Engineer: A phenylalanine sits among the aliphatic side chains of a mostly helical site on our target, the tail assembly chaperone E/41/14-like protein from Bacillota.

The target sequence is: MANKHRGIVEIELDKPRNLRYTLNALAEIEDKLGVNVGEMDGANLGIKAIRVILWAGLIHEDTELTETQVGEMVDFENFAQVQEKIAAAFEVATRKNV

The starting minibinder, 79 residues long, is: MKEEIKEVKKMVEEELKKQDKEFKKVQKKLLELIDDPDLDEKIREKLYEIYYRVSMEKISKILRFFAIINELEELLKNA

Backbone model:
């Protein structure tokens, strides 16, 4: 469930973690994927992109976290949760405290 | 039942394509406004923030559609 006071979304991975997409997180996504956020669509949001996006949303709480470690937290059983939680975190990030 | 689930899945995929196109139209218009050399720089910055917010909404929608499509695929495999 989203915590709208902090703009974070809770996700269950190796342990409970919090997703948050700041401008720094978006910059990291763009650097790693080589495309800017505006150019992302259904053709380029595959499994590899989702893992980068997930990683970028987690590093605010764990700056030592690597993409490889994040990739090990995701499997076919939790992938749908991961997709939904990222979507919720992006939605919360766009809404700011209106 | 399988055929009805396949039909729903196809309808979801078609809706995703439609929403992707609509987001891209908004993004294109925003970029056209942002590229106007006579535009006030404060307004340009605001439009660019809106462009990124629209982009994040698009990504959120796509991911939710992917999750729905994946759930329908799993029903088809188990049917």
């Amino acid at each position: 469930m989203a915590n709208k006071h902090r703009g974070i979304v809770e996700i269950e991975l190796d342990k409970p973690r919090n997703l948050r997409y700041t401008l720094n997180a978006l910059a990291e996504i763009e650097d790693k994927l080589g495309v800017n956020v505006g150019e992302m669509d259904g053709a380029n949001l595959g499994i590899k992109a989702i893992r980068v996006i997930l990683w970028a949303g987690l590093i605010h709480e764990d700056t030592e976290l690597t993409e490889t470690q994040v990739g090990e937290m995701v499997d076919f059983e939790n992938f749908a949760q991961v997709q939904e939680k990222i979507a919720a975190a992006f939605e919360v990030a766009t809404r700011k405290n209106v | 039942m399988k055929e009805e689930i396949k039909e729903v899945k196809k309808m979801v995929e078609e809706e995703l394509k439609k929403q992707d196109k609509e987001f891209k139209k908004v993004q294109k218009k925003l970029l056209e406004l942002i590229d106007d050399p006579d535009l006030d720089e404060k307004i340009r910055e605001k439009l660019y923030e809106i462009y990124y917010r629209v982009s994040m909404e698009k990504i959120s929608k796509i991911l939710r559609f992917f999750a729905i499509i994946n759930e329908l695929e799993e029903l088809l495999k188990n049917a």

How do they meet?

Analyst: All structures and binding effects here come from computation, and none is measured. That phenylalanine is target Phe90, and Met56 and Ile59 of the binder's second helix rest against it. Farther along, binder Leu63 meets target Ile50, Ile86 and Ala87, while binder Arg64 forms salt bridges with target Glu84 and Glu91. From the first helix, binder Lys24 pairs with target Asp41.

Engineer: What does E57I do in the binder's second helix?

Analyst: It is predicted to be neutral. Glu57 hydrogen-bonds to target Thr94, whereas isoleucine only grazes that residue, so the bond appears to be worth little. The starting sequence remains the working design.

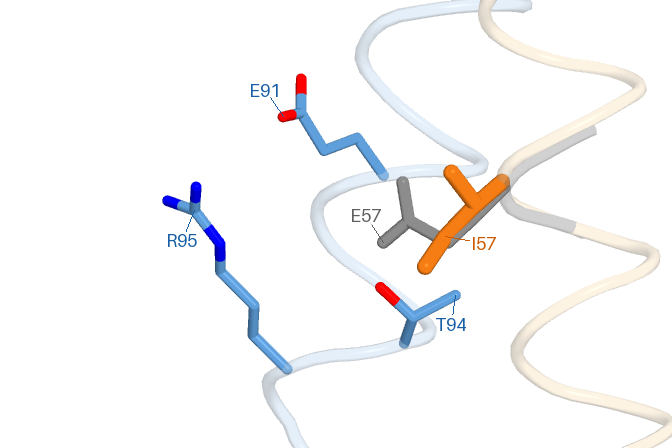
E57I beside target Glu91, Thr94 and Arg95, with the old side chain gray, the new one orange and target residues blue. Each close-up shows one of several predicted models, with close polar atoms joined by dashes; some don't hold up in repeat predictions, and the text doesn't count them.

Engineer: And M56H, one position earlier?

Analyst: Predicted affinity is far lower, and methionine stays. Met56 lies against target Leu26, Phe90 and Thr94. The mutant has no reliable pose from which to read new contacts, but a rigid, polar ring plausibly suits this greasy patch less than a flexible, nonpolar chain.

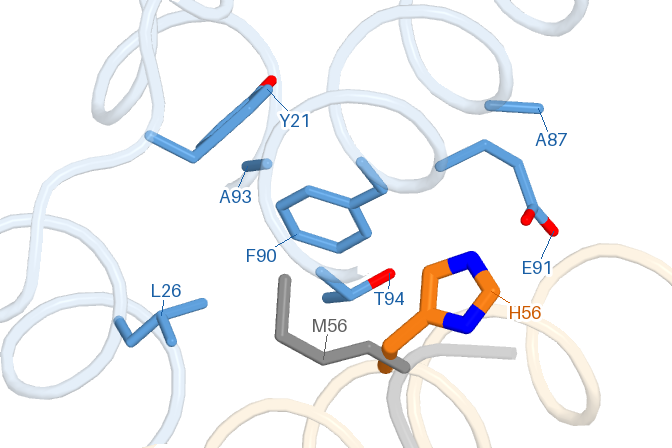
M56H with target Tyr21, Leu26, Phe90 and Thr94.

Engineer: How does S55N+E57Q fare, on either side of that methionine?

Analyst: It comes out behind in the prediction and is dropped. Ser55 sits against target Val37, while Asn55 meets Gly38 instead, and Gln57 retains the hydrogen bond to target Thr94. Binder Tyr51 loses target Gly38, and binder Arg53 gains Thr94. The larger asparagine may disturb the local fit, but neither substitution is tested alone.

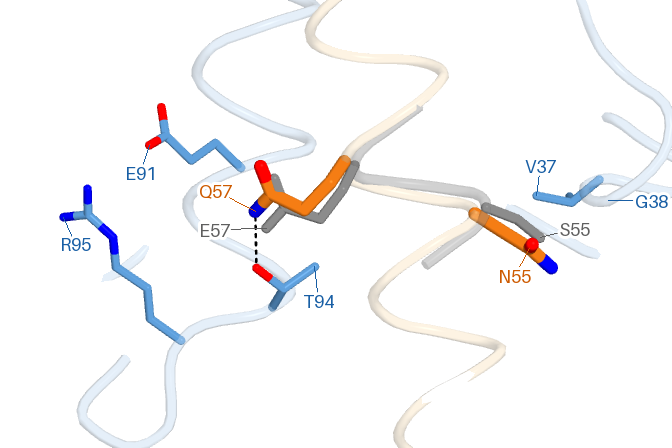
S55N+E57Q near target Val37, Gly38 and Thr94.

Engineer: What about I62N, farther along the helix?

Analyst: This mutant underperforms in silico, so Ile62 is retained. Isoleucine leans on Asp41 and Leu45 in a target loop. Asparagine still touches Leu45 and hydrogen-bonds to the target backbone at Gly42, but that bond probably fails to repay the loss of nonpolar surface.

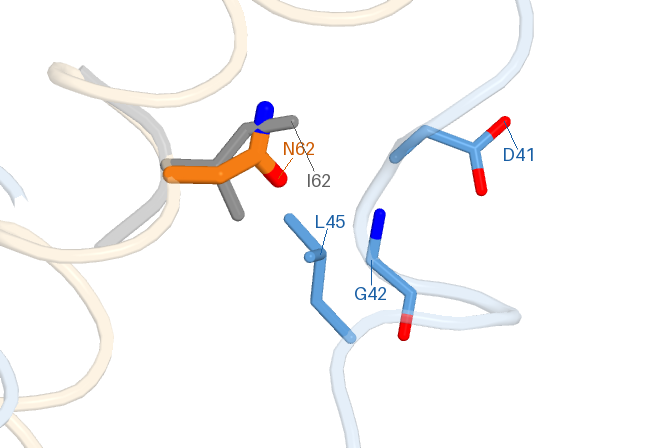
I62N beside target Asp41, Gly42 and Leu45.

Engineer: What happens with S60E?

Analyst: It is predicted to be strongly deleterious and is discarded. Ser60 sits against target Ala87 and hydrogen-bonds to its backbone, so the helices approach closely here. The mutant cannot be placed with confidence; a long, charged side chain likely lacks room.

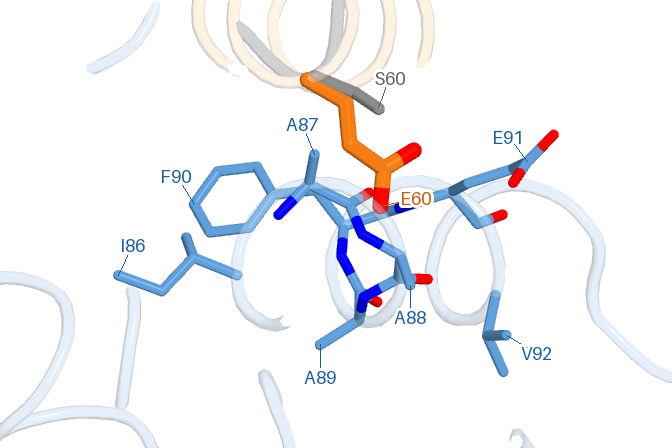
S60E laid onto the earlier design's pose, near target Ala87, Phe90 and Glu91.

Engineer: And F66N, toward the end of the same helix?

Analyst: Predicted affinity is higher, making this the working design. Phe66 lies on target Gly42 and Leu45, whereas Asn66 hydrogen-bonds to target Gln83. Binder Leu63 also gains contact with Gln83, and binder Asn70 loses its bond to it. A short amide may let this stretch settle better against the target helix.

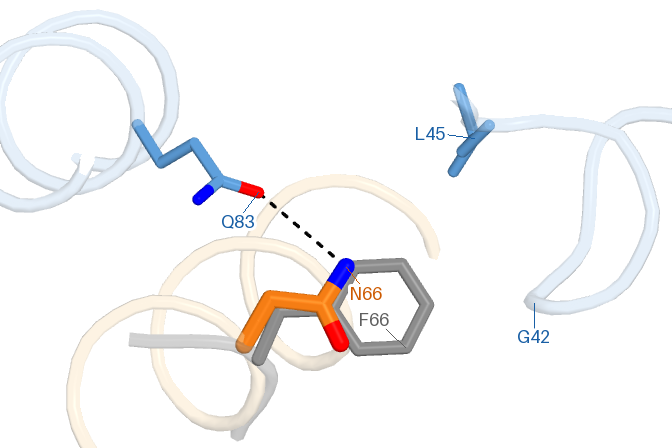
F66N with target Gly42, Leu45 and Gln83.

Engineer: What does S60A+N70L do on that background?

Analyst: The pair outperforms the working design in silico, and both are carried forward. Ala60 gives up serine's hydrogen bond but stays on target Ala87 and adds Glu91. Asn70 only brushes target Phe79, Ala80 and Gln83, while Leu70 rests on Phe79 and Ala80. Both plausibly improve nonpolar packing, though their shares cannot be separated.

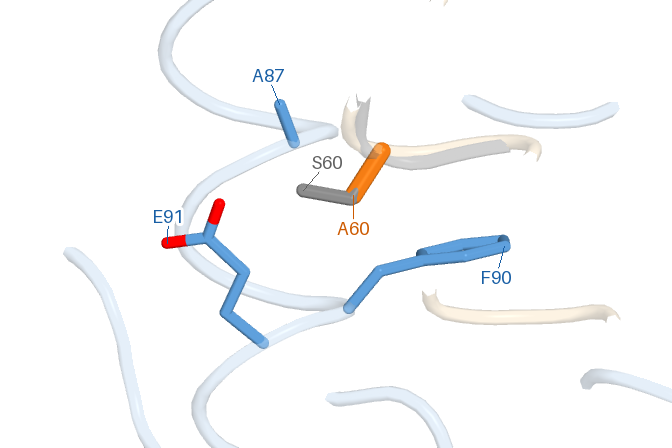
S60A beside target Ala87, Phe90 and Glu91.

Engineer: How does L63W compare?

Analyst: It falls far behind in the prediction, so leucine stays. In the working design, Leu63 nestles among target Ile50, Gln83 and Ile86. No dependable pose emerges with tryptophan. Since it too is hydrophobic, its bulk and flat shape are the likely problem.

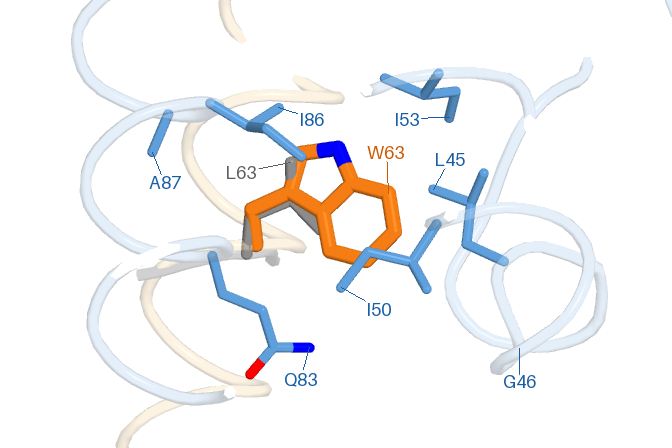
L63W among target Leu45, Ile50, Gln83 and Ile86.

Engineer: And L63R+L70A?

Analyst: Predicted affinity is much lower, and neither substitution is kept. The mutant's placement is uncertain, leaving its contacts unknown. Arginine would bring charge toward target Ile50 and Ile86, and alanine would shorten the side chain covering target Phe79 and Ala80. Either could contribute to the loss.

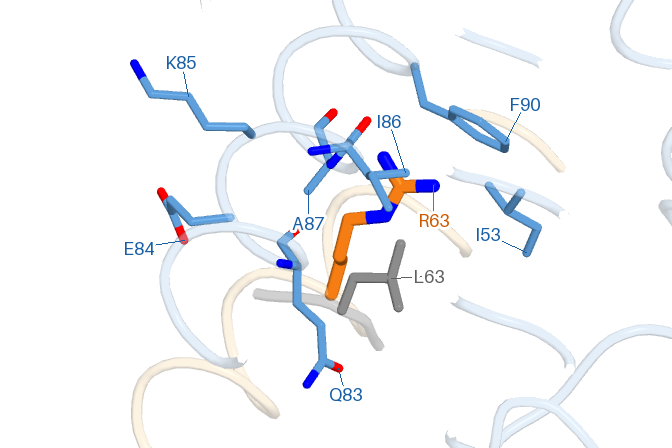
L63R laid onto the earlier design's pose, near target Ile53, Gln83, Ile86 and Phe90.

Engineer: What is the outcome for E57L?

Analyst: It is predicted to be beneficial and joins the working design. Leu57 trades glutamate's hydrogen bond to target Thr94 for packing against Glu91 and Thr94, and binder Ala67 gains contact with target Glu84. Even polar residues offer carbon surface, and leucine may reach it better than the beta-branched isoleucine does. The backgrounds differ, however, so shape may not be the whole explanation.

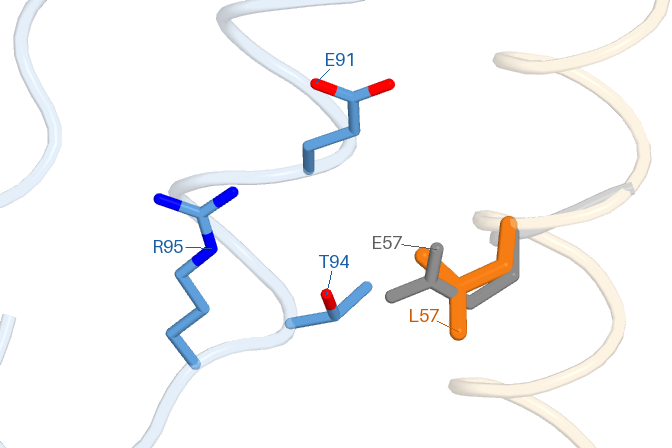
E57L beside target Glu91, Thr94 and Arg95.

Engineer: What does M56H do in this working design?

Analyst: It again underperforms by a wide margin in silico and is rejected. This time there is a pose to read: His56 keeps target Phe90 and Thr94 but misses Leu26. Binder Tyr52 loses target Val37 and binder Leu57 loses target Glu91, although binder Asp20 gains a hydrogen bond to the target backbone at Gly42. Methionine's nonpolar reach seems to help seat its neighbours too.

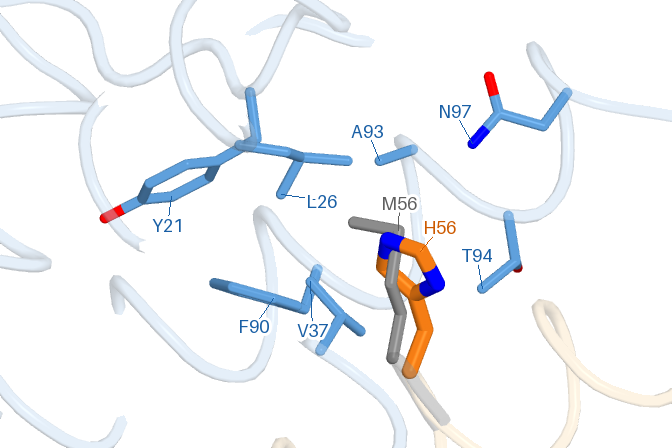
M56H with target Leu26, Val37, Phe90 and Thr94.

Engineer: How about N66Q?

Analyst: Predicted affinity is lower, so Asn66 remains. Glutamine preserves the hydrogen bond to target Gln83 and also bonds to the target backbone at Leu45. These contacts do not explain the loss, though the longer chain may cost more to hold in place.

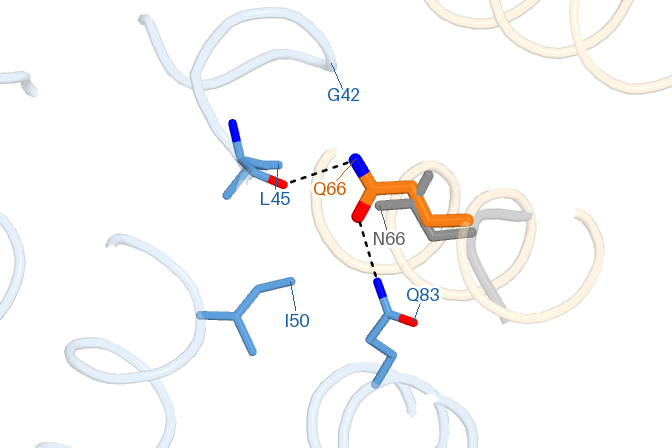
N66Q near target Gly42, Leu45, Ile50 and Gln83.

Engineer: And E45D, early in the binder's second helix?

Analyst: The prediction is essentially unchanged, and the working design stands. Neither glutamate nor aspartate makes lasting contact with the target here, and the charge is conserved.

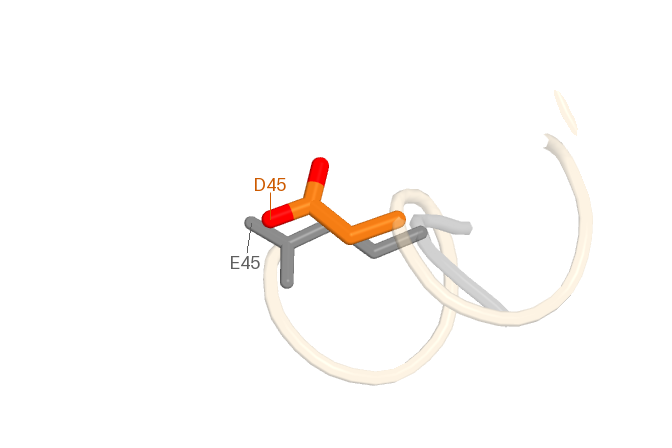
E45D, with no target residue close enough to be drawn.

Engineer: What does E71I do near that helix's other end?

Analyst: It comes out about level in the prediction and is not adopted. Binder Glu71 lies near the like-charged target Glu84. Isoleucine removes that pairing but only skims target Ala80 and Glu84, suggesting that neither the repulsion nor the new contact matters much.

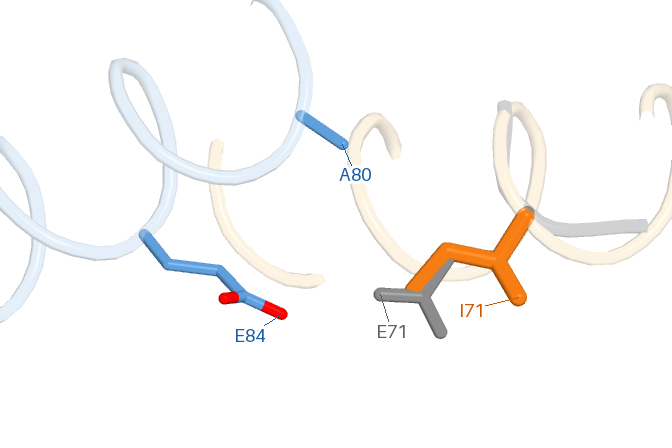
E71I beside target Ala80 and Glu84.

Engineer: How does A60G fare?

Analyst: It is predicted to be deleterious, so alanine stays. Ala60 fits against target Ala87 and Glu91, whereas glycine scarcely reaches Ala87 and Phe90, and binder Leu57 loses Glu91 too. The methyl group probably fills a small gap, and alanine also favors a helix more than glycine does.

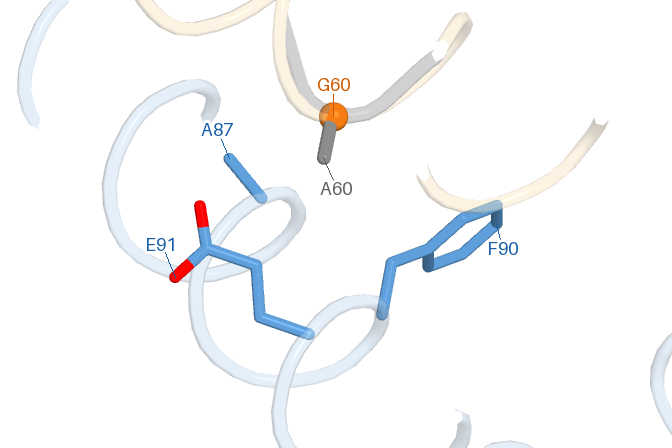
A60G with target Ala87, Phe90 and Glu91.

Engineer: What about N66F+L70N, restoring the starting residues at both positions?

Analyst: It comes out far behind in the prediction and is set aside. Phe66 exchanges the bond to target Gln83 for contact with Gly42 and Leu45. Asn70 gives up target Phe79 and Ala80 and hardly meets Gln83. Binder Ala60 and Ala67 lose target Glu91 and Glu84, respectively. Binder Arg64 gains a salt bridge to Glu84 and binder Glu71 no longer sits near that charge, but these changes apparently cannot offset the lost packing.

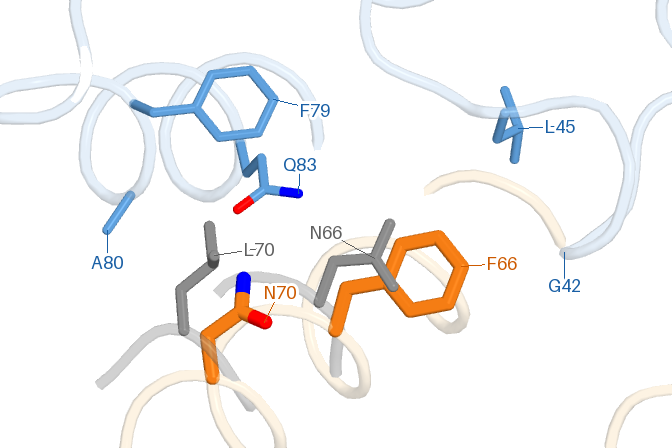
N66F+L70N near target Gly42, Leu45, Phe79, Ala80 and Gln83.

Engineer: Which design is best overall?

Analyst: The one carrying E57L+S60A+F66N+N70L. Its predicted affinity is far higher than the starting design's, and its interface is modelled with confidence.

Its sequence is: MKEEIKEVKKMVEEELKKQDKEFKKVQKKLLELIDDPDLDEKIREKLYEIYYRVSMLKIAKILRFNAIILELEELLKNA

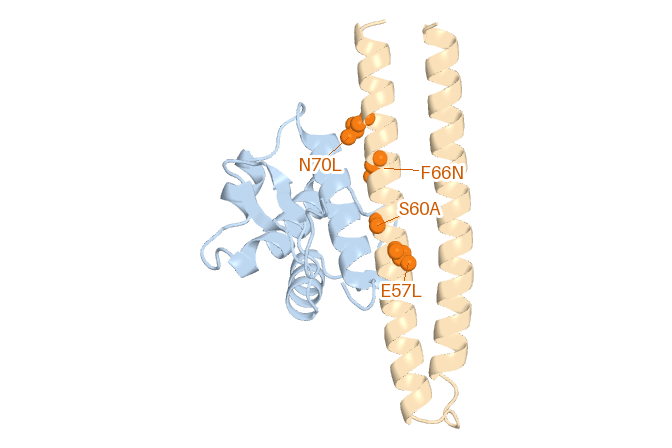
The whole final complex, with the target pale blue, the binder pale orange and side chains that differ from the start as orange spheres.

Engineer: What does this target want from a binder?

Analyst: The predictions favor a helix with a closely fitted nonpolar face. Binder Met56 spans target Leu26 and Phe90, Ile62 covers the target loop at Leu45, and Leu63 fits against target Ile50 and Ile86. Binder position 60 suits a small side chain, with alanine preferred to glycine. Around that core, they favor leucine at 57 against target Glu91 and Thr94, a short amide at 66 for target Gln83, and leucine at 70 on target Phe79 and Ala80, though the evidence for Leu70 comes only from paired substitutions.

Binder Ile59 on target Phe90, the salt bridges from binder Lys24 and Arg64, and the bonds from binder Gln27 and Lys58 to the target backbone appear in both the starting and final designs, but their importance is untested.

The predictions disfavor histidine at binder position 56, glutamate at 60, asparagine at 62, tryptophan and probably arginine at 63, and phenylalanine or glutamine at 66. They give little reason to trade a well-fitted side chain for an extra hydrogen bond.